# Editing a minibinder against an OmpR/PhoB-type domain

How can a helix fit a surface that mixes tyrosine rings, exposed loop backbone and positively charged side chains? Rings suit nonpolar neighbors, while backbone and charges need polar partners. That is the problem facing this 87-residue minibinder, whose target is an OmpR/PhoB-type domain-containing protein from a candidate division Zixibacteria bacterium. Every structure here is computed, and every verdict on binding comes from prediction rather than measurement.

Target sequence: MNKSRNNHGIDTRFNPAIIELDGGYEKERYLVKIDGFPVRLTGKSFKYLAKLAFSRLINREGWVYKDDIEAGFNQARYLYRLKQELKASGVPCSIFENNRLGYYRLSMEPSKIRVNLDNFKNHYDFELREIADKLALRMVS

Starting binder: GEAEEAVRGFLRRLRRLLAELREARARQAVALRRMARHRREGAPAEVLEEDRRELHDLDGMVTGIELAIYEAIQDYREEMARIARGQ

Backbone model:
Amino acid sequence: MNKSRNNHGIDTRFNPAIIELDGGYEKERYLVKIDGFPVRLTGKSFKYLAKLAFSRLINREGWVYKDDIEAGFNQARYLYRLKQELKASGVPCSIFENNRLGYYRLSMEPSKIRVNLDNFKNHYDFELREIADKLALRMVS
Amino acid sequence: GEAEEAVRGFLRRLRRLLAELREARARQAVALRRMARHRREGAPAEVLEEDRRELHDLDGMVTGIELAIYEAIQDYREEMARIARGQ
Repeated sequence: MNKSRNNHGIDTRFNPAIIELDGGYEKERYLVKIDGFPVRLTGKSFKYLAKLAFSRLINREGWVYKDDIEAGFNQARYLYRLKQELKASGVPCSIFENNRLGYYRLSMEPSKIRVNLDNFKNHYDFELREIADKLALRMVS
Repeated sequence: GEAEEAVRGFLRRLRRLLAELREARARQAVALRRMARHRREGAPAEVLEEDRRELHDLDGMVTGIELAIYEAIQDYREEMARIARGQ
């Protein structure tokens, strides 16, 4: 797997061309493809990334408040874990923005985000199935 | 040298973040007491909504500071590992 320079010869920042939230499930991990390279996230990390991606797709600004990402305790720990899981797969943390007021978003353009709606609609977590439904409605409108 | 500078930089960053966290939590305590007082006094809905807004913002700030502390610790661990590999 090529982990240097994802898609640009002179890019001084991590700037993936496409992030696909696939959601295929294997061995307690969910698949994300970043510039075609597979990244496998734990269920919580995949869910948080999916919520950030959803907001980036439907909301011009894409900010998500921490309580809307994780309803329970330890929100900072779980956001940190998502960042570490991506970093371990070669994805730098710079794809996340934090406004220091509890809001988070993906820094990338919405046009660079893809979602496999079939896998989301079959996801065990109701919130991910809801994301699929809302995205499908957006696509017909 | 380089290791010493990394330790000093980390401690400065950590002290600043812990001070910010302490201040944000102190403001939370004040805001909670103020909202409790407003509720006891029958304050109008607009005042209570402002109280809720303030607590919402402070709660978000606390989480952001906590995340920054995790990141500072990880940045330090990585820097020390890099220095050790160069020695």

The binder meets the target through its second helix. All edits are in the binder, and each design is compared with the current lead, initially the starting sequence.

## Design 1: His56Gln, Gly60Met, Tyr70Gly

Could these edits boost affinity for the target?

Result: No, predicted binding falls sharply, with no reliable pose. In the lead, binder His56 and Gly60 hydrogen-bond to the target's loop backbone, and binder Tyr70 rests against target Ala76, Arg77 and Tyr80. Methionine may crowd the loops, while glycine removes a whole ring.

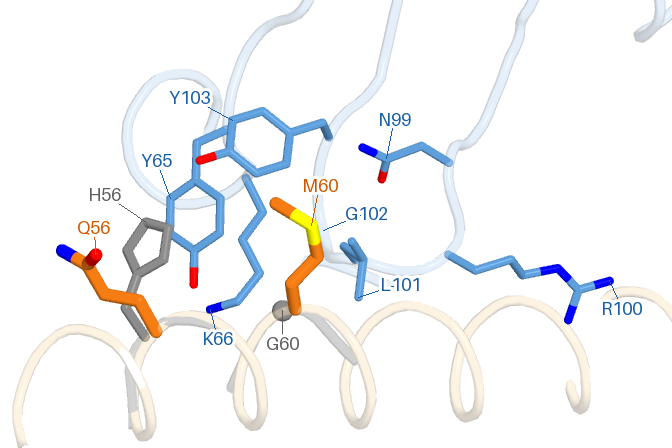
Gly60Met and His56Gln near target Tyr65, Gly102 and Tyr103, with old side chains gray, new ones orange and target residues blue. Here and below, any dashes link polar atoms that lie close in one sampled model; the text follows the consensus of the predictions, so the two can differ.

## Design 2: Asp59Arg, Gly64Ala

Suppose both edits enter the binder. What happens to binding?

Result: It is predicted to weaken greatly, and no convincing complex emerges. Binder Asp59 forms a salt bridge with target Lys66, so a long, positive arginine plausibly clashes there. Binder Gly64 only grazes target Asn98 and Tyr104.

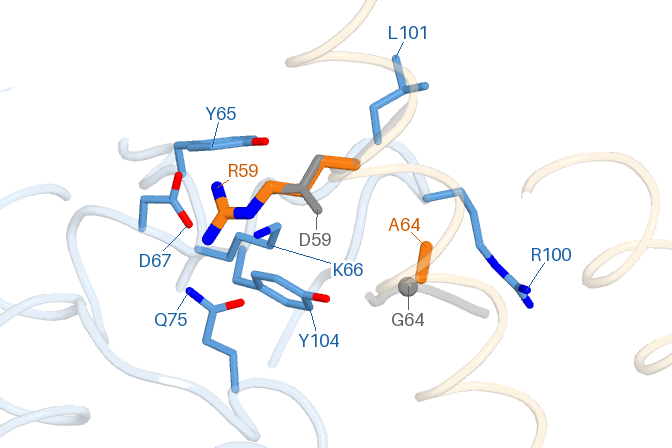
Asp59Arg and Gly64Ala near target Lys66, Asp67 and Arg100.

## Design 3: Leu67Glu, Gln74Met

How is binding affected by this pair?

Result: Very negatively in the prediction, which leaves the pose uncertain. Binder Leu67 nestles against target Tyr80 and Tyr104, where burying a charge is likely costly. Methionine cannot reproduce binder Gln74's hydrogen bond to Tyr80, though that need not be the cause.

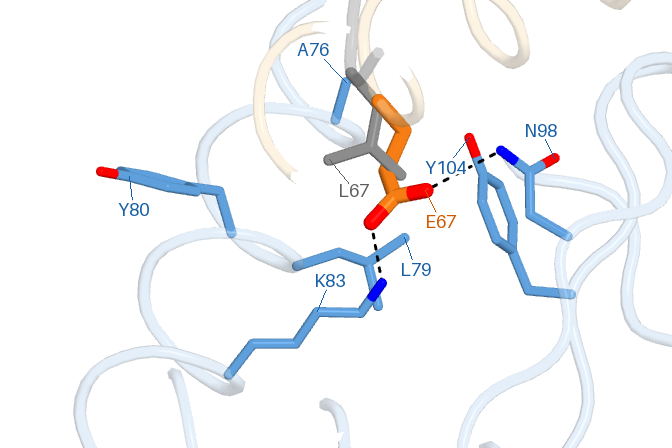
Leu67Glu among target Leu79, Tyr80 and Tyr104.

## Design 4: Gly64Ala, Glu78Asp

Could these two edits raise affinity?

Result: Yes, they are predicted to, and this becomes the current lead. Binder Ala64 gains a contact with target Arg100, and the shorter Asp78 keeps the salt bridge to target Lys87. Alanine also favors helices, though neither edit can be credited alone. Its presence here points to Asp59Arg as the liability in design 2.

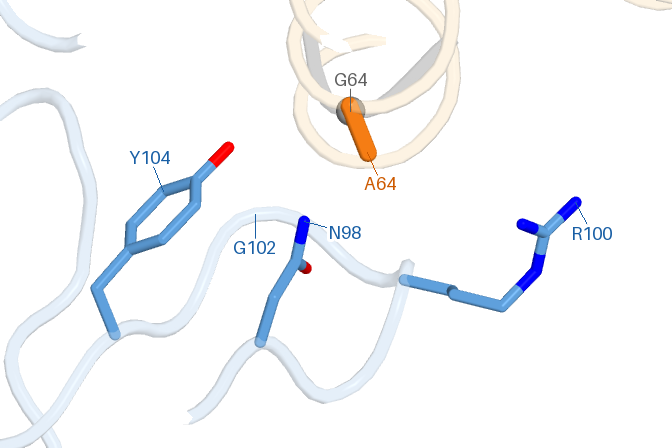
Gly64Ala near target Asn98, Arg100 and Tyr104.

## Design 5: Gln74Val, Arg85Gly

Suppose these edits are introduced. How does binding respond?

Result: It is expected to weaken a great deal. Binder Val74 still touches target Tyr80 but loses glutamine's hydrogen bond to it and the contact with target Gln84. Position 85 has no lasting target contact either way. Both new residues favor helices less, which may matter more than the lost contacts.

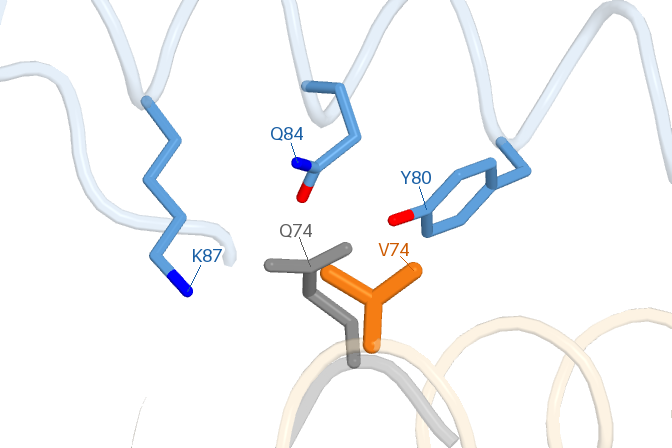
Gln74Val beside target Tyr80, Gln84 and Lys87.

## Design 6: Leu48Gln, Asp59Ser, Glu71Asp

How do these three edits affect binding?

Result: Positively, by prediction, making this the current lead. Binder Ser59 hydrogen-bonds to target Lys66, giving up a salt bridge but perhaps relieving repulsion from target Asp67. Binder Asp71 keeps the salt bridge to target Lys83 while losing contact with Tyr80. Position 48 makes no regular target contact.

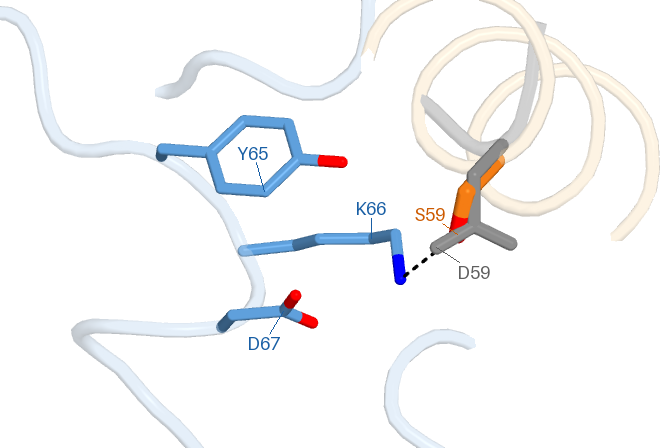
Asp59Ser beside target Tyr65, Lys66 and Asp67.

## Design 7: Val7Thr, Gly9Ala

Could these edits in the first helix strengthen binding?

Result: No, expected binding drops steeply, and the binder finds no dependable pose. Neither position consistently touches the target in the lead, so contacts do not explain this. A disturbance of the binder's own fold is possible.

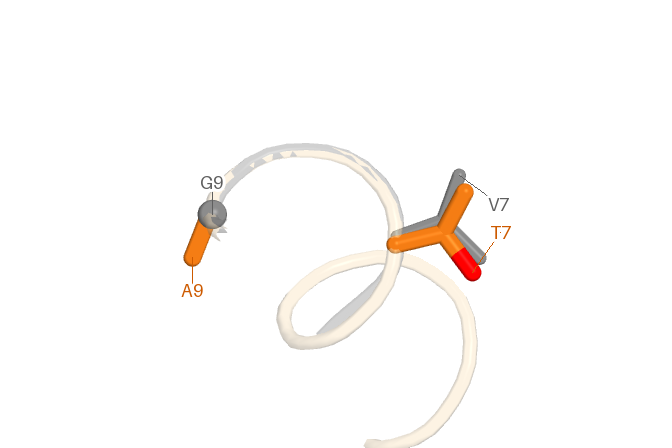
Val7Thr and Gly9Ala, with no target residue close enough to draw.

## Design 8: Glu66Asp, Asp78Asn

Suppose the binder takes both edits. What follows?

Result: Computed binding becomes much weaker, with no settled pose. Binder Glu66 only brushes target Ala76, whereas binder Asp78 pairs with target Lys87. Neutral asparagine cannot form that salt bridge, a plausible cause, though aspartate at 66 could also weaken the helix.

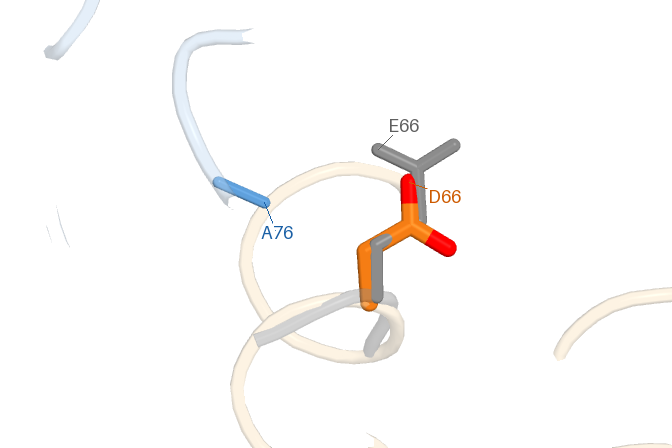
Glu66Asp near target Ala76.

## Design 9: Thr63Ser, Ala64Leu, Leu67Ile

How is binding affected by this trio?

Result: Very negatively, as modelled, and no trustworthy pose remains. Serine lacks a methyl group of binder Thr63, which touches target Lys66, Gln75 and Ala76. Leucine at 64 may crowd target Arg100, and isoleucine reshapes the side chain lying against target Leu79, Tyr80 and Tyr104.

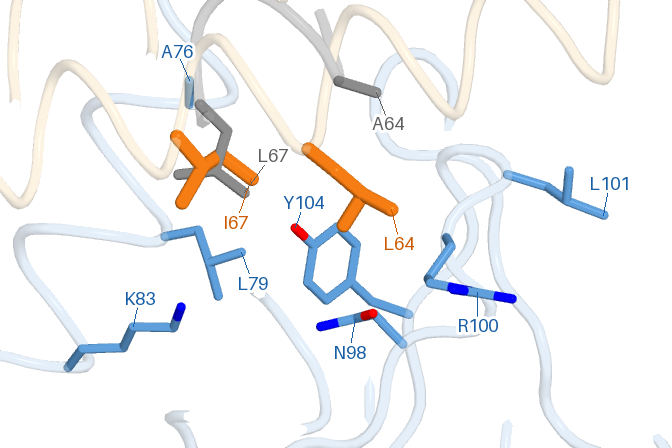
Leu67Ile and Ala64Leu near target Leu79, Arg100 and Tyr104.

## Design 10: Ser59Gln, Tyr70Leu

Could this pair boost affinity?

Result: No, predicted binding is severely reduced, and the pose is left unresolved. Glutamine may be too long to replace binder Ser59 beside target Lys66. Leucine offers neither the broad ring of binder Tyr70 nor its hydrogen bond to target Arg77 in this lead.

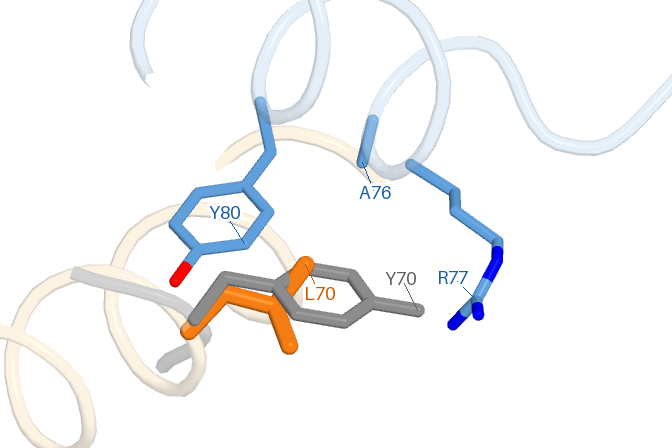
Tyr70Leu beside target Ala76, Arg77 and Tyr80.

## Design 11: Gly60Pro, Leu67Phe

Suppose these edits are made. What happens to binding?

Result: It is expected to fall a long way, and no credible complex forms. Proline lacks an amide hydrogen and can kink the helix just where binder Gly60 hydrogen-bonds with target Tyr65 and Gly102. Phenylalanine may overfill the space that binder Leu67 occupies.

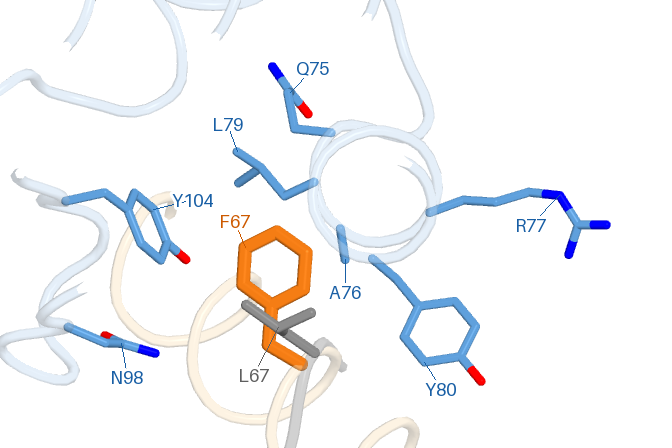
Leu67Phe among target Leu79, Tyr80 and Tyr104.

## Design 12: Met61Gln, Gln74Gly

How does binding respond to these two edits?

Result: Positively, in the prediction, and this becomes the current lead. Binder Gln61 only skims target Arg100 and Leu101, where methionine leaned on Leu101. Binder Gly74 scarcely reaches target Tyr80 and loses Gln84, while binder Thr63 loses target Gln75. These thinner contacts do not explain the gain, but they show that Gln74's hydrogen bond is dispensable here.

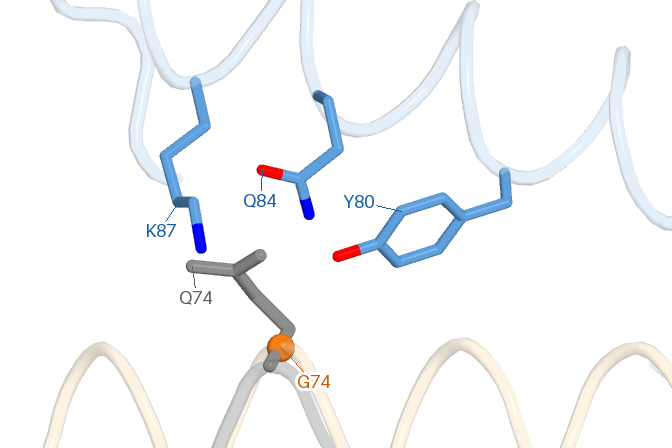
Gln74Gly near target Tyr80, Gln84 and Lys87.

## Design 13: Leu67Ile, Ala68Gln

Could these edits tighten binding?

Result: No, predicted binding is far weaker. Binder Ile67 keeps target Leu79 and Tyr104 but trades Tyr80 for Ala76. Binder Gln68 adds a hydrogen bond to target Arg100, where alanine had no stable contact. Isoleucine branches closer to the backbone than leucine and may fit less well.

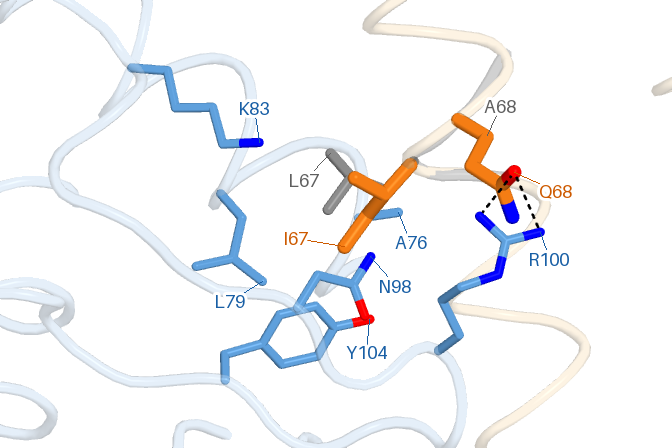
Leu67Ile and Ala68Gln near target Ala76, Leu79, Arg100 and Tyr104.

## Design 14: Glu20Arg, Tyr70Lys

Suppose both edits are introduced. How does binding fare?

Result: It is predicted to weaken drastically, with no reliable placement on the target. Binder Glu20, in the first helix, has no persistent target contact. Lysine at 70 is the likelier problem, since it removes a ring and puts positive charge beside target Arg77.

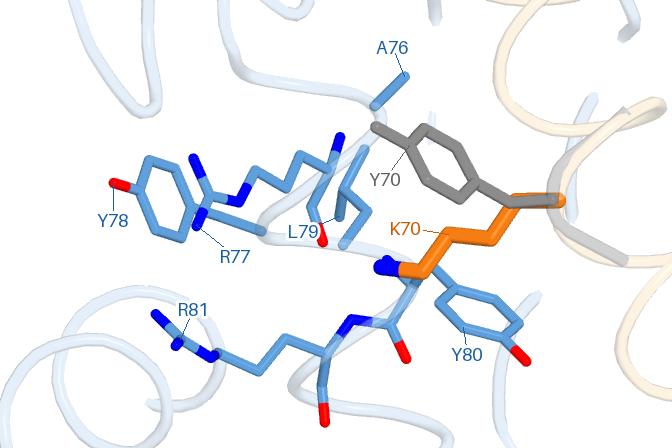
Tyr70Lys beside target Ala76, Arg77 and Tyr80.

## Design 15: His56Gln, Leu67Val, Tyr70Phe

How is binding affected by these three edits?

Result: Very negatively, by prediction. Binder Gln56 keeps the backbone hydrogen bond to target Tyr65 but loses Tyr103. The smaller Val67 loses target Leu79 and Tyr80 while gaining Ala76, which binder Thr63 no longer touches. Binder Phe70 preserves tyrosine's contacts, so thinner packing elsewhere seems the likelier cause.

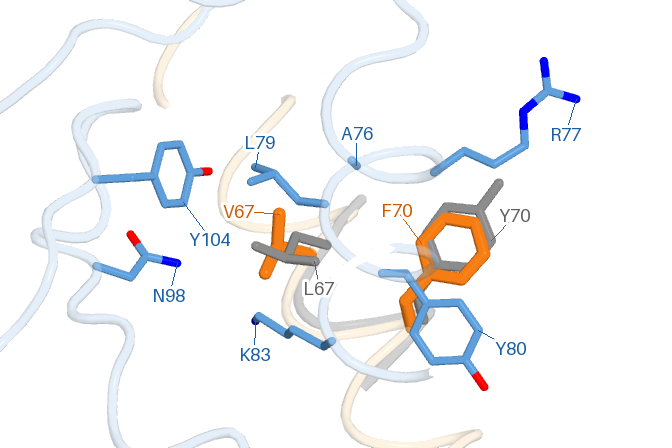
Leu67Val and Tyr70Phe near target Ala76, Arg77, Tyr80 and Tyr104.

## Design 16: His56Phe, Ser59Glu

Could this pair improve affinity?

Result: No, modelled binding declines sharply. Binder Phe56 keeps its contacts with target Tyr65 but, like glutamine, loses Tyr103. Binder Glu59 forms a salt bridge with target Lys66 yet brings negative charge near target Asp67. Either edit could be responsible.

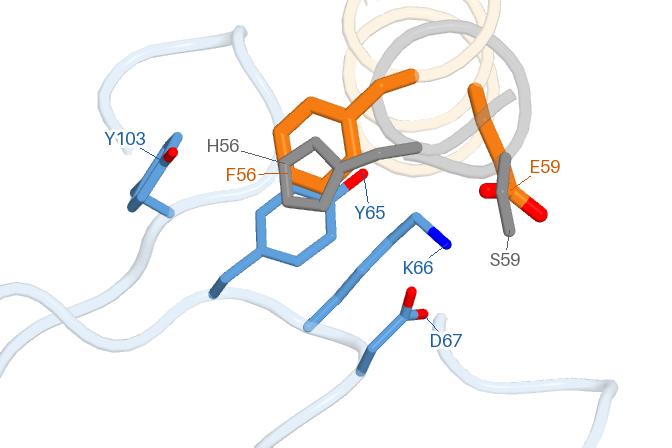
His56Phe and Ser59Glu near target Tyr65, Lys66, Asp67 and Tyr103.

## What this target wants from a binder

Design 12 is the best overall, with a confidently modelled interface and far better predicted binding than the start. It carries Leu48Gln, Asp59Ser, Met61Gln, Gly64Ala, Glu71Asp, Gln74Gly and Glu78Asp.

Final binder: GEAEEAVRGFLRRLRRLLAELREARARQAVALRRMARHRREGAPAEVQEEDRRELHDLSGQVTAIELAIYDAIGDYRDEMARIARGQ

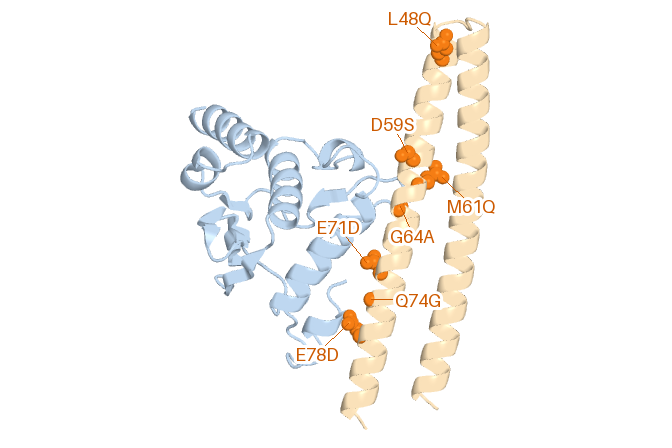
The final complex, with the target pale blue, the binder pale orange and side chains that differ from the start as orange spheres.

Because the edits come in groups, preferences at single positions remain inferences. Along the target's loops, the predictions favor binder His56 against Tyr65 and Tyr103, a short polar Ser59 beside Lys66, and Gly60 close to the backbone of Tyr65 and Gly102. Binder Thr63 covers target Lys66 and Ala76, and a small Ala64 meets target Arg100.

At the center, they favor binder Leu67 against target Leu79, Tyr80 and Tyr104, and Tyr70 against target Ala76, Arg77 and Tyr80. Every design replacing either fares much worse. Farther along, acidic binder residues at 71 and 78 pair with target Lys83 and Lys87, while position 74 can do without a side chain.

The predictions argue against long side chains at binder position 59, bulk or proline at 60, bulk at 64, a different shape or a charge at 67, losing the ring at 70, and neutralizing 78.